A phenylalanine sits on a helical face of a DinB-like domain-containing protein from Chloroflexota, with small alanines and glycines on one side and charged residues on the other. This patch is the target site for a nanobody, which is edited one residue at a time, always starting from the running best. The structures and the changes in binding all come from computation, with nothing measured in a lab.

The target: MSRQEIVDTLRALPGEIEALVRDLDEEALRRRPAPDQWSIKEVCAHLRDSLEIDGERIRRMLEEDEPSISSYDQEALAREGNYQSVSMPLVLTALRAFSGGNAYVLEGLSEEQWQRGGRHEERGPISVGGYAEQQAEHVRAHLEQIRGLRPAPGR

The starting nanobody: EVQLVESGGGLVQPGGSLRLSCTTSTSLSRFYLLGWYRQAPGKQRELVASISRRGFTYYADSMKGRFTISRDNARNTVFLEMNNLTTEDTAVYYCNAISVGGSRGEEEYWGQGTQVTVSS

Predicted structure:
């Protein structure tokens, strides 16, 4: 994935989420397809939190020499964050700030900055560019997940 | 009740600078996102800048390089430093805060606004 494709993916995310949820009521937003699977609301809240963490990690890779990047527990964040109770308008506000801010930072980086490294607890060595690509792939995967969670269209 | 009080607005000439302040009635650590919005007459309210609890900042495209958001946790205050102002920046500026969610979810708070007028 090119830098421009990564940037475009992050910039488009809030508008794509808004379009996917605008016509949904609270019941549709909160519906879990199975007890161990997230609702649309939970996926959106997860994206909000992951994008803030991604921005902080990229900043650390730009400012520190080979920082250590810890894994985080998504399920613990979801429980502590009460993801089924979030306000979708406020989640969208945060997504615009975090995803838009990440895109802005990435677009402005030099090639040297793009190649700066860190050490991921599970993946091992990773560059800013490699992390950014993973971020965009993660966003695309969750957008598809949300599309699959929407109620079937009426005829 | 959480209260946000803006100050620092006023009349300034084009090319001038202002610093807006927003003081909250509670610790800033209770908010995962703090920000400044503005609304010019006849226009929709628009984001100017935001700052997360982790210190990540975001600026609307038209504000890049001219505006700086910052926070002082000890004084429960968020700042917006505005430089190189133009008449296009004339608006009411509002402080916004989104609290960390509890069992009732997130809550959004707005200040009353402070007028910024850039004379032609």
């Amino acid at each position: 994935m090119s830098r421009q494709e990564i940037v475009d993916t992050l910039r488009a995310l809030p508008g794509e989420i808004e379009a996917l949820v605008r016509d949904l009521d609270e019941e549709a937003l909160r519906r879990r397809p199975a007890p161990d699977q997230w609702s649309i609301k939970e996926v959106c809240a997860h994206l909000r939190d992951s994008l803030e963490i991604d921005g902080e990690r990229i900043r650390r890779m730009l400012e520190e020499d080979e920082p250590s990047i810890s894994s985080y527990d998504q399920e613990a964040l979801a429980r502590e964050g009460n993801y089924q109770s979030v306000s979708m308008p406020l989640v969208l506000t945060a997504l615009r700030a975090f995803s838009g801010g990440n895109a802005y930072v990435l677009e402005g980086l030099s090639e040297e900055q793009w190649q700066r490294g860190g050490r991921h607890e599970e993946r091992g060595p990773i560059s800013v560019g490699g992390y950014a690509e993973q971020q965009a792939e993660h966003v695309r995967a969750h957008l598809e997940q949300i599309r699959g969670l929407r109620p079937a269209p009426g005829r | 009740e959480v209260q946000l009080v803006e100050s620092g607005g006023g009349l300034v000439q084009p090319g001038g600078s202002l610093r807006l302040s927003c003081t909250t009635s509670t610790s800033l650590s209770r908010f995962y996102l703090l920000g400044w919005y503005r609304q010019a007459p006849g226009k929709q309210r628009e984001l100017v800048a935001s700052i997360s609890r982790r210190g990540f900042t975001y600026y609307a495209d038209s504000m890049k390089g001219r505006f700086t958001i910052s926070r002082d946790n000890a004084r429960n205050t968020v700042f917006l430093e505005m430089n190189n102002l133009t008449t296009e920046d004339t608006a009411v500026y509002y402080c916004n805060a989104i609290s960390v969610g509890g069992s009732r979810g997130e809550e959004e708070y707005w200040g009353q606004g402070t007028q910024v007028t850039v004379s032609s």

Residues are numbered sequentially along each chain, so nanobody positions follow no antibody numbering scheme.

## Trial 1: S52V

What happens when Ser52 in CDR2 becomes valine? The serine hydrogen bonds to the target's Glu52 and rests against both that residue and Phe98.

Predicted affinity decreases sharply, and the starting design stays. No reliable pose emerges. Valine has no hydroxyl to offer the glutamate, and its branch may crowd the spot.

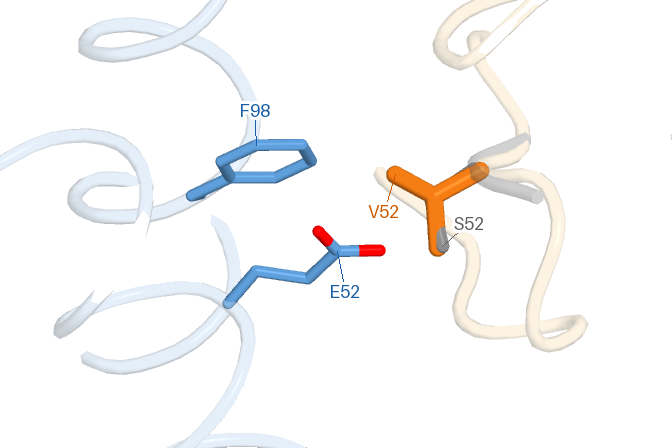
S52V overlaid on the earlier pose near target Glu52 and Phe98, with the old side chain gray, the new one orange and target residues blue. Throughout, dashed lines are the polar contacts of just the one model drawn; the text goes by what most predictions agree on, which may be fewer bonds.

## Trial 2: I98M

Can methionine stand in for Ile98? This CDR3 residue lies against the target's Leu90.

The calculation strongly disfavors the swap and cannot place the nanobody with confidence. Both side chains are hydrophobic, so shape may be the issue: isoleucine is branched and compact, while methionine is long and flexible.

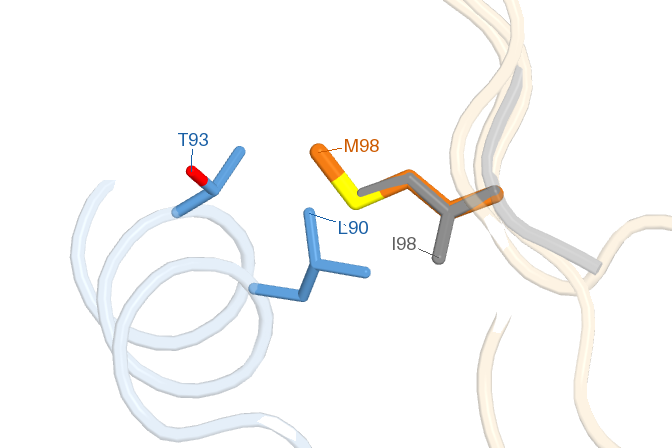
I98M overlaid on the earlier pose, with target Leu90 and Thr93.

## Trial 3: F56S

How does serine fare in place of Phe56? This CDR2 ring covers the target's Gly55, Phe98, Gly101 and Asn102.

The edit is expected to help, and it enters the running best. Ser56 gives up the ring's packing but hydrogen bonds to the target's Arg59, as the backbone of nanobody Arg54 now does too. A smaller side chain may let the loop settle closer to the helix.

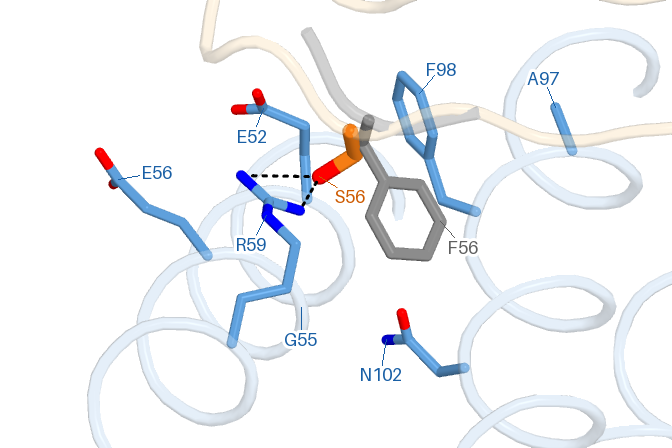
F56S among target residues including Gly55, Arg59, Phe98 and Asn102.

## Trial 4: R54L

What does leucine do at position 54? In CDR2, Arg54 forms salt bridges with the target's Glu52 and Glu56, leans on Ile53, and makes backbone hydrogen bonds with Glu52 and Arg59.

Predicted affinity decreases, so arginine stays. Leucine still touches both glutamates but cannot pair with their charges, and the hydrogen bond from nanobody Ser52 disappears. Nanobody Arg53 picks up a salt bridge to Glu52, apparently too little to compensate.

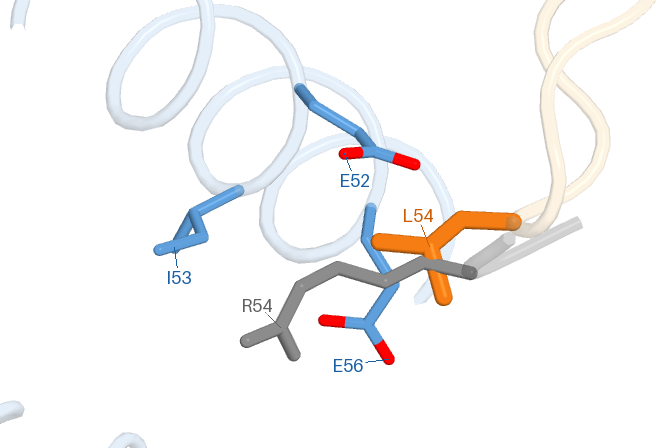
R54L beside target Glu52, Ile53 and Glu56.

## Trial 5: E108V

How does the design respond to valine at Glu108? This CDR3 glutamate packs against the target's Leu90.

E108V is expected to hurt badly and is dropped. The model finds no dependable pose. Valine might seem a natural partner for leucine, and the contacts do not explain the result; the glutamate's length or charge may matter.

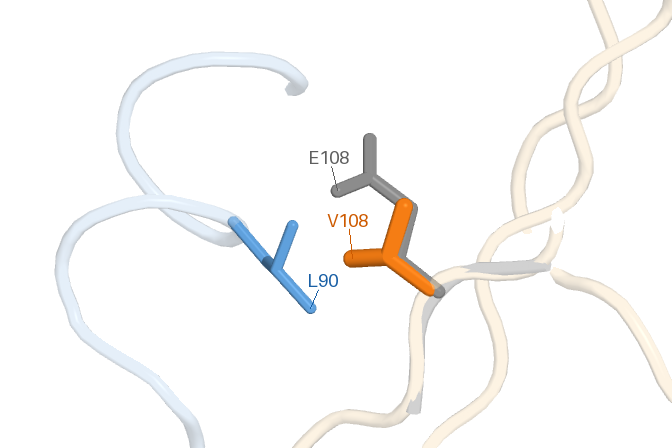
E108V overlaid on the earlier pose, with target Leu90.

## Trial 6: R54E

What if the charge at position 54 is reversed? R54E replaces the arginine that pairs with the target's Glu52 and Glu56.

The calculation comes down heavily against it. The new glutamate sits close to the target's Glu56, where like charges probably repel, and nanobody Ser52 loses its hold on Glu52. Nanobody Arg53 again forms a salt bridge with Glu52, without rescuing the design.

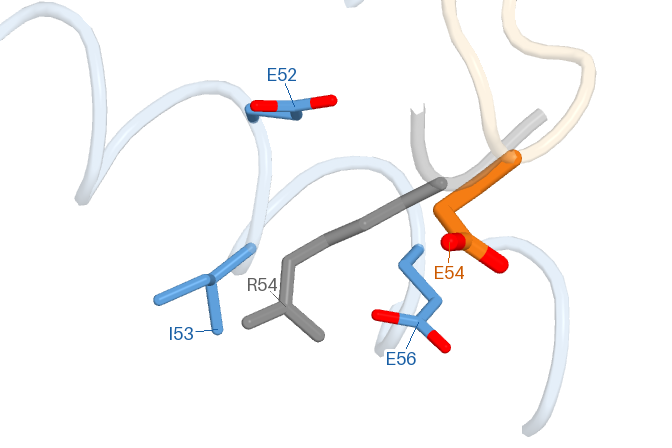
R54E beside target Glu52, Ile53 and Glu56.

## Trial 7: R53L

What about leucine at the neighboring CDR2 position? Arg53 only grazes the target's Glu52.

Predicted affinity falls steeply, and Arg53 is kept. The variant has no trustworthy pose. So faint a contact does not account for this, though positive charge near the acidic patch may be useful even at a distance.

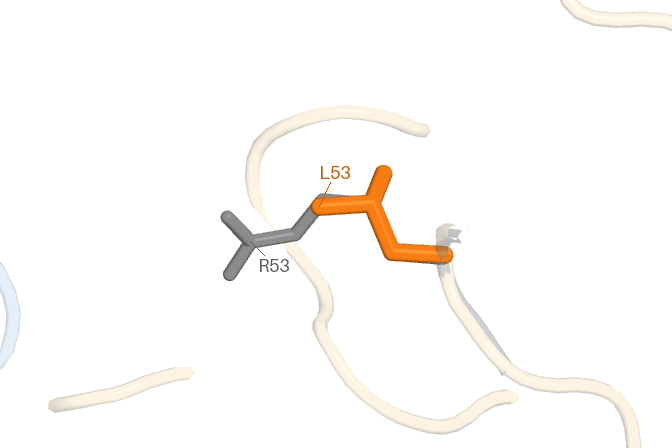
R53L overlaid on the earlier pose, with no target residue close enough to draw.

## Trial 8: S103V

Does valine at Ser103 make a difference? This CDR3 serine just brushes the target's Asn82.

Predicted affinity is essentially unchanged, and the running best keeps serine. Valine only skims the target's Asn82 and Ser85, suggesting that this side chain has little to do at the interface.

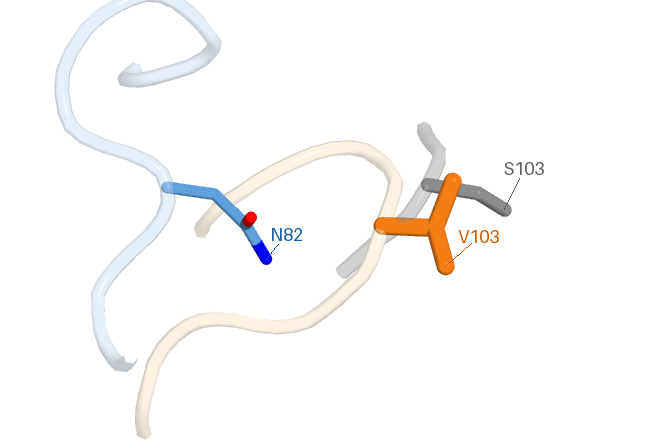
S103V near target Asn82.

## Trial 9: L33W

What comes of tryptophan at Leu33? The CDR1 leucine nestles against the target's Thr93, Ala94, Ala97 and Phe98.

L33W is strongly disfavored by the calculation and is set aside. The nanobody adopts a different pose, with Trp33 against the target's Gln134. The double ring is probably too large for the space the leucine fills.

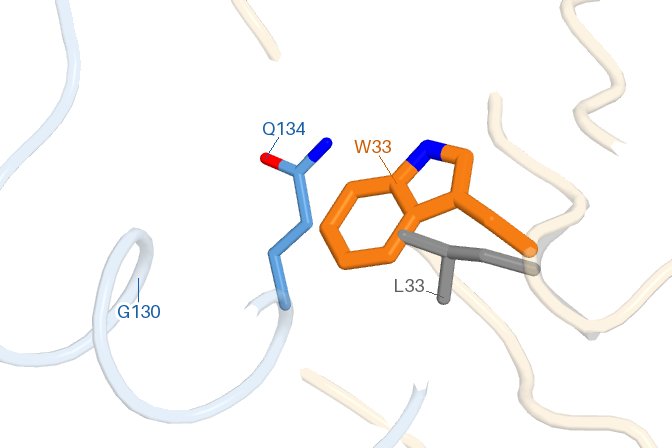
An overlay showing L33W with target Gly130 and Gln134.

## Trial 10: G102T

What does adding a side chain at Gly102 do? G102T changes a CDR3 glycine that, in the running best, makes only glancing contact with the target's Asn82 and Ser85.

Predicted affinity increases greatly, and the edit is carried forward. Threonine hardly touches those two residues either, but the backbone of nanobody Ser103 gains a hydrogen bond to Ser85. Threonine restricts the backbone more than glycine does, so it may steady the loop in a useful shape.

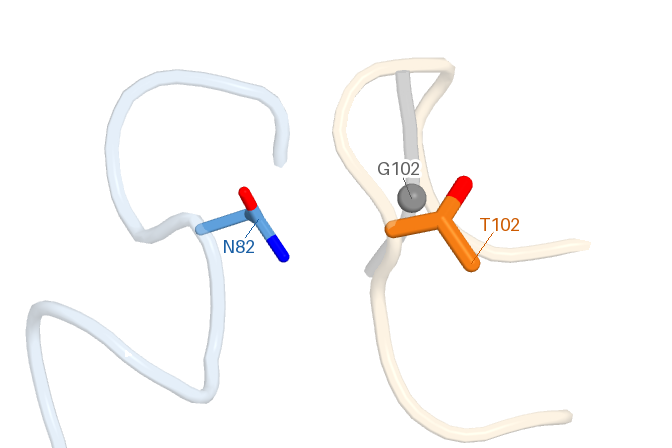
G102T near target Asn82.

## Trial 11: S103R

How does arginine do at position 103? Nanobody Ser103 now makes a backbone hydrogen bond to the target's Ser85.

The edit is expected to hurt a great deal, and serine remains. The pose shifts, leaving Arg103 in faint contact with the target's Asp36 and Glu75. Nanobody Arg54 loses its salt bridge to Glu52, and Ser56 and Gly101 lose their hydrogen bonds to the target's Arg59 and Asn82. These scattered losses may reflect the shift more than any local misfit.

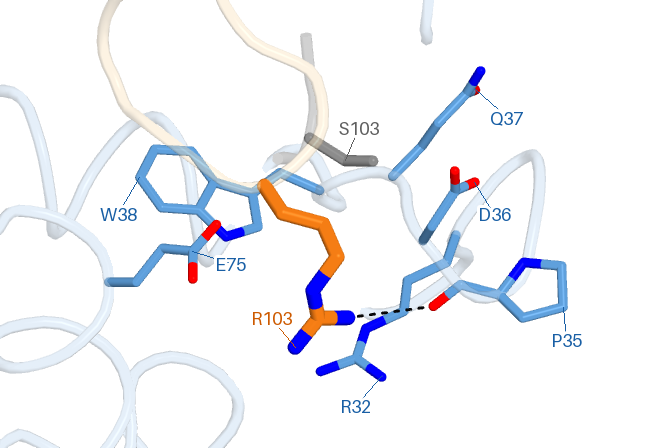
An overlay showing S103R with target residues including Asp36, Trp38 and Glu75.

## Trial 12: R54L

How does R54L behave with Thr102 in the nanobody? Arg54 still pairs with the target's Glu52 and Glu56 and bonds through the backbone to Arg59.

This time the predicted loss of affinity is large, and arginine again stays. Leucine touches the glutamates without salt bridges, while nanobody Ser52 and Ser56 both lose their hydrogen bonds to the target. The arginine seems to anchor the surrounding loop.

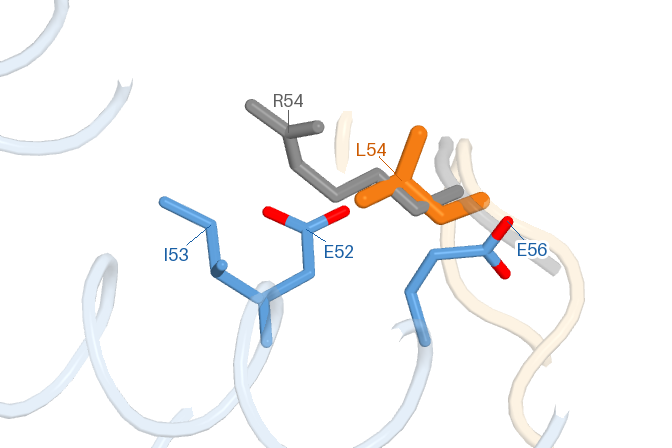
R54L with target Glu52, Ile53 and Glu56.

## Trial 13: T102K

What does lysine bring to position 102? Nanobody Thr102 lies at the fringe of the target's Asn82 and Ser85.

T102K is heavily disfavored by the calculation, so threonine stays. No convincing pose is found. Simply having a side chain here appears insufficient, and threonine's short, branched shape may be what suits the loop.

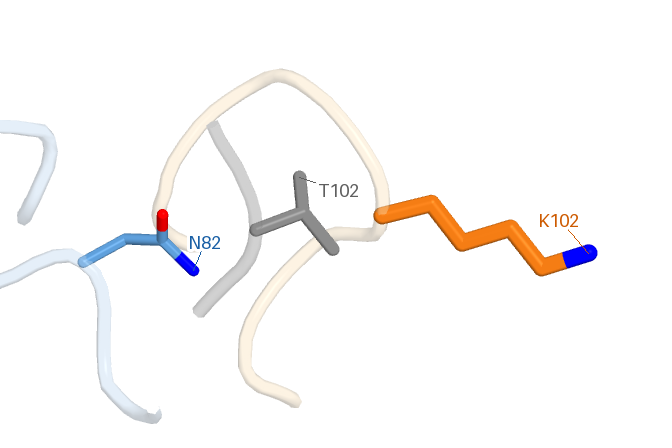
T102K overlaid on the earlier pose, with target Asn82.

## Trial 14: S56V

How does valine compare with Ser56? The nanobody's serine hydrogen bonds to the target's Arg59.

The calculation favors valine, which joins the running best. It trades that hydrogen bond for packing against the target's Glu52, Gly55 and Phe98. Valine plausibly restores some hydrophobic contact without the bulk of the original phenylalanine.

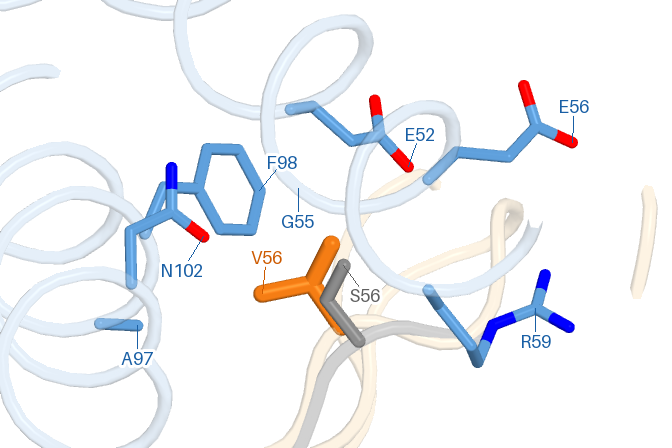
S56V among target residues including Glu52, Gly55, Arg59 and Phe98.

## Trial 15: S103R

What does S103R do now that the nanobody carries Val56? As before, the backbone of Ser103 bonds to the target's Ser85.

Predicted affinity holds about level, and the edit is not adopted. Arg103 keeps the same bond, which needs no particular side chain. Val56 may make the pose more resilient than it was in trial 11, though the contacts do not establish why the two results differ.

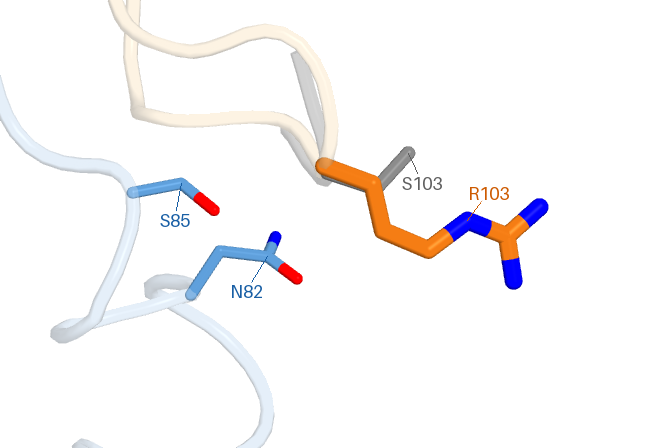
S103R near target Asn82 and Ser85.

## Trial 16: L33R

What follows from putting arginine at position 33? Nanobody Leu33 sits against the target's Ala94, Ala97 and Phe98.

Predicted affinity drops markedly, and leucine is retained. The nanobody takes another pose, in which Arg33 forms salt bridges with the target's Glu133 and Glu137. A long, charged side chain probably fits the original nonpolar patch poorly, and the new salt bridges do not make up for leaving it.

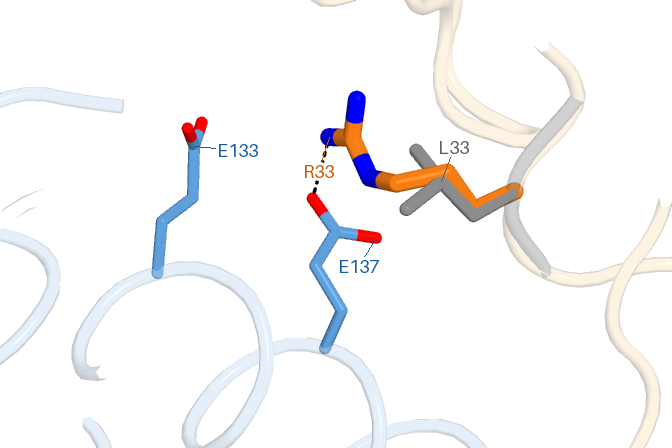
An overlay showing L33R with target Glu133 and Glu137.

## Trial 17: G105R

What is the effect of arginine at Gly105? This CDR3 glycine is only just in reach of the target's Ser85.

G105R is expected to hurt and is left out. Arg105 finds no lasting partner. Nanobody Arg104 gains a hydrogen bond to the target's Asn82, but nanobody Gly101 and Ser103 lose their backbone bonds to Asn82 and Ser85. The loop may need glycine's flexibility here.

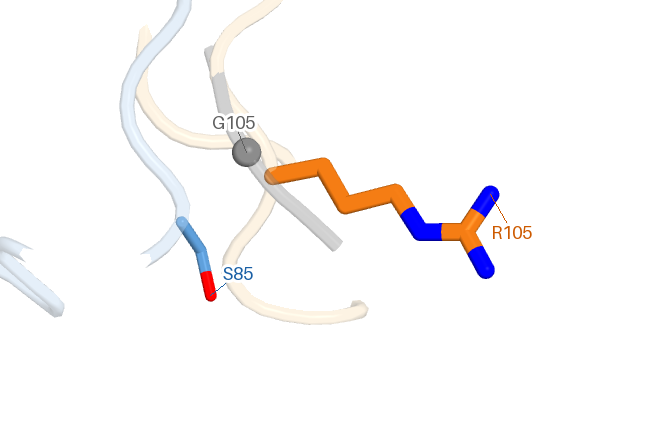
G105R near target Ser85.

## What the target wants

The best design overall carries F56V, reached by way of serine, and G102T. Its predicted affinity is far higher than the starting design's, and its interface is modelled with confidence.

The final nanobody: EVQLVESGGGLVQPGGSLRLSCTTSTSLSRFYLLGWYRQAPGKQRELVASISRRGVTYYADSMKGRFTISRDNARNTVFLEMNNLTTEDTAVYYCNAISVGTSRGEEEYWGQGTQVTVSS

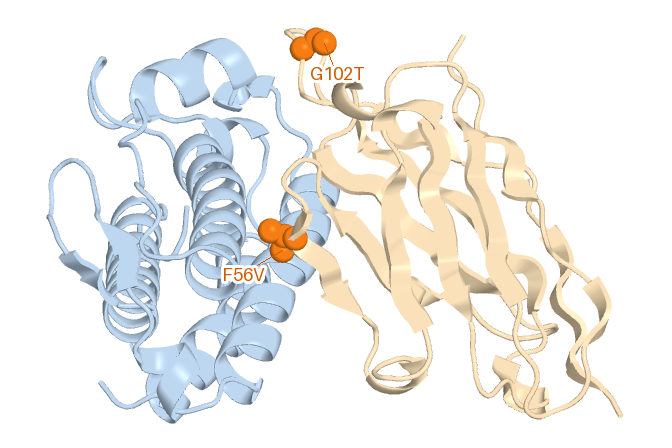
The final complex, with the target pale blue, the nanobody pale orange and the side chains that differ from the start as orange spheres.

At the target's acidic Glu52 and Glu56, the predictions favor a small hydrogen-bonding serine at nanobody position 52 and arginines at 53 and 54. Around the target's Phe98, they favor modest hydrophobic side chains, with leucine at nanobody position 33 and valine at 56. The target's Leu90 is best met by the original Ile98 and Glu108.

Along the target's Asn82 and Ser85, backbone hydrogen bonds carry the contact, and the predictions favor threonine at nanobody position 102 and glycine at 105. Position 103 is more permissive, although its response to arginine varies with the rest of the design. Nanobody Tyr32 and Glu106 against the target's Arg48, Tyr58 against Ala97, and Lys64 against Tyr104 complete the interface but remain untested.

The calculations argue against bulk or charge at nanobody position 33, lysine at 102, and leucine or glutamate in place of Arg54. They also counsel caution with residues that seem hardly to touch the target, since edits there produce both large predicted losses and the largest predicted gain.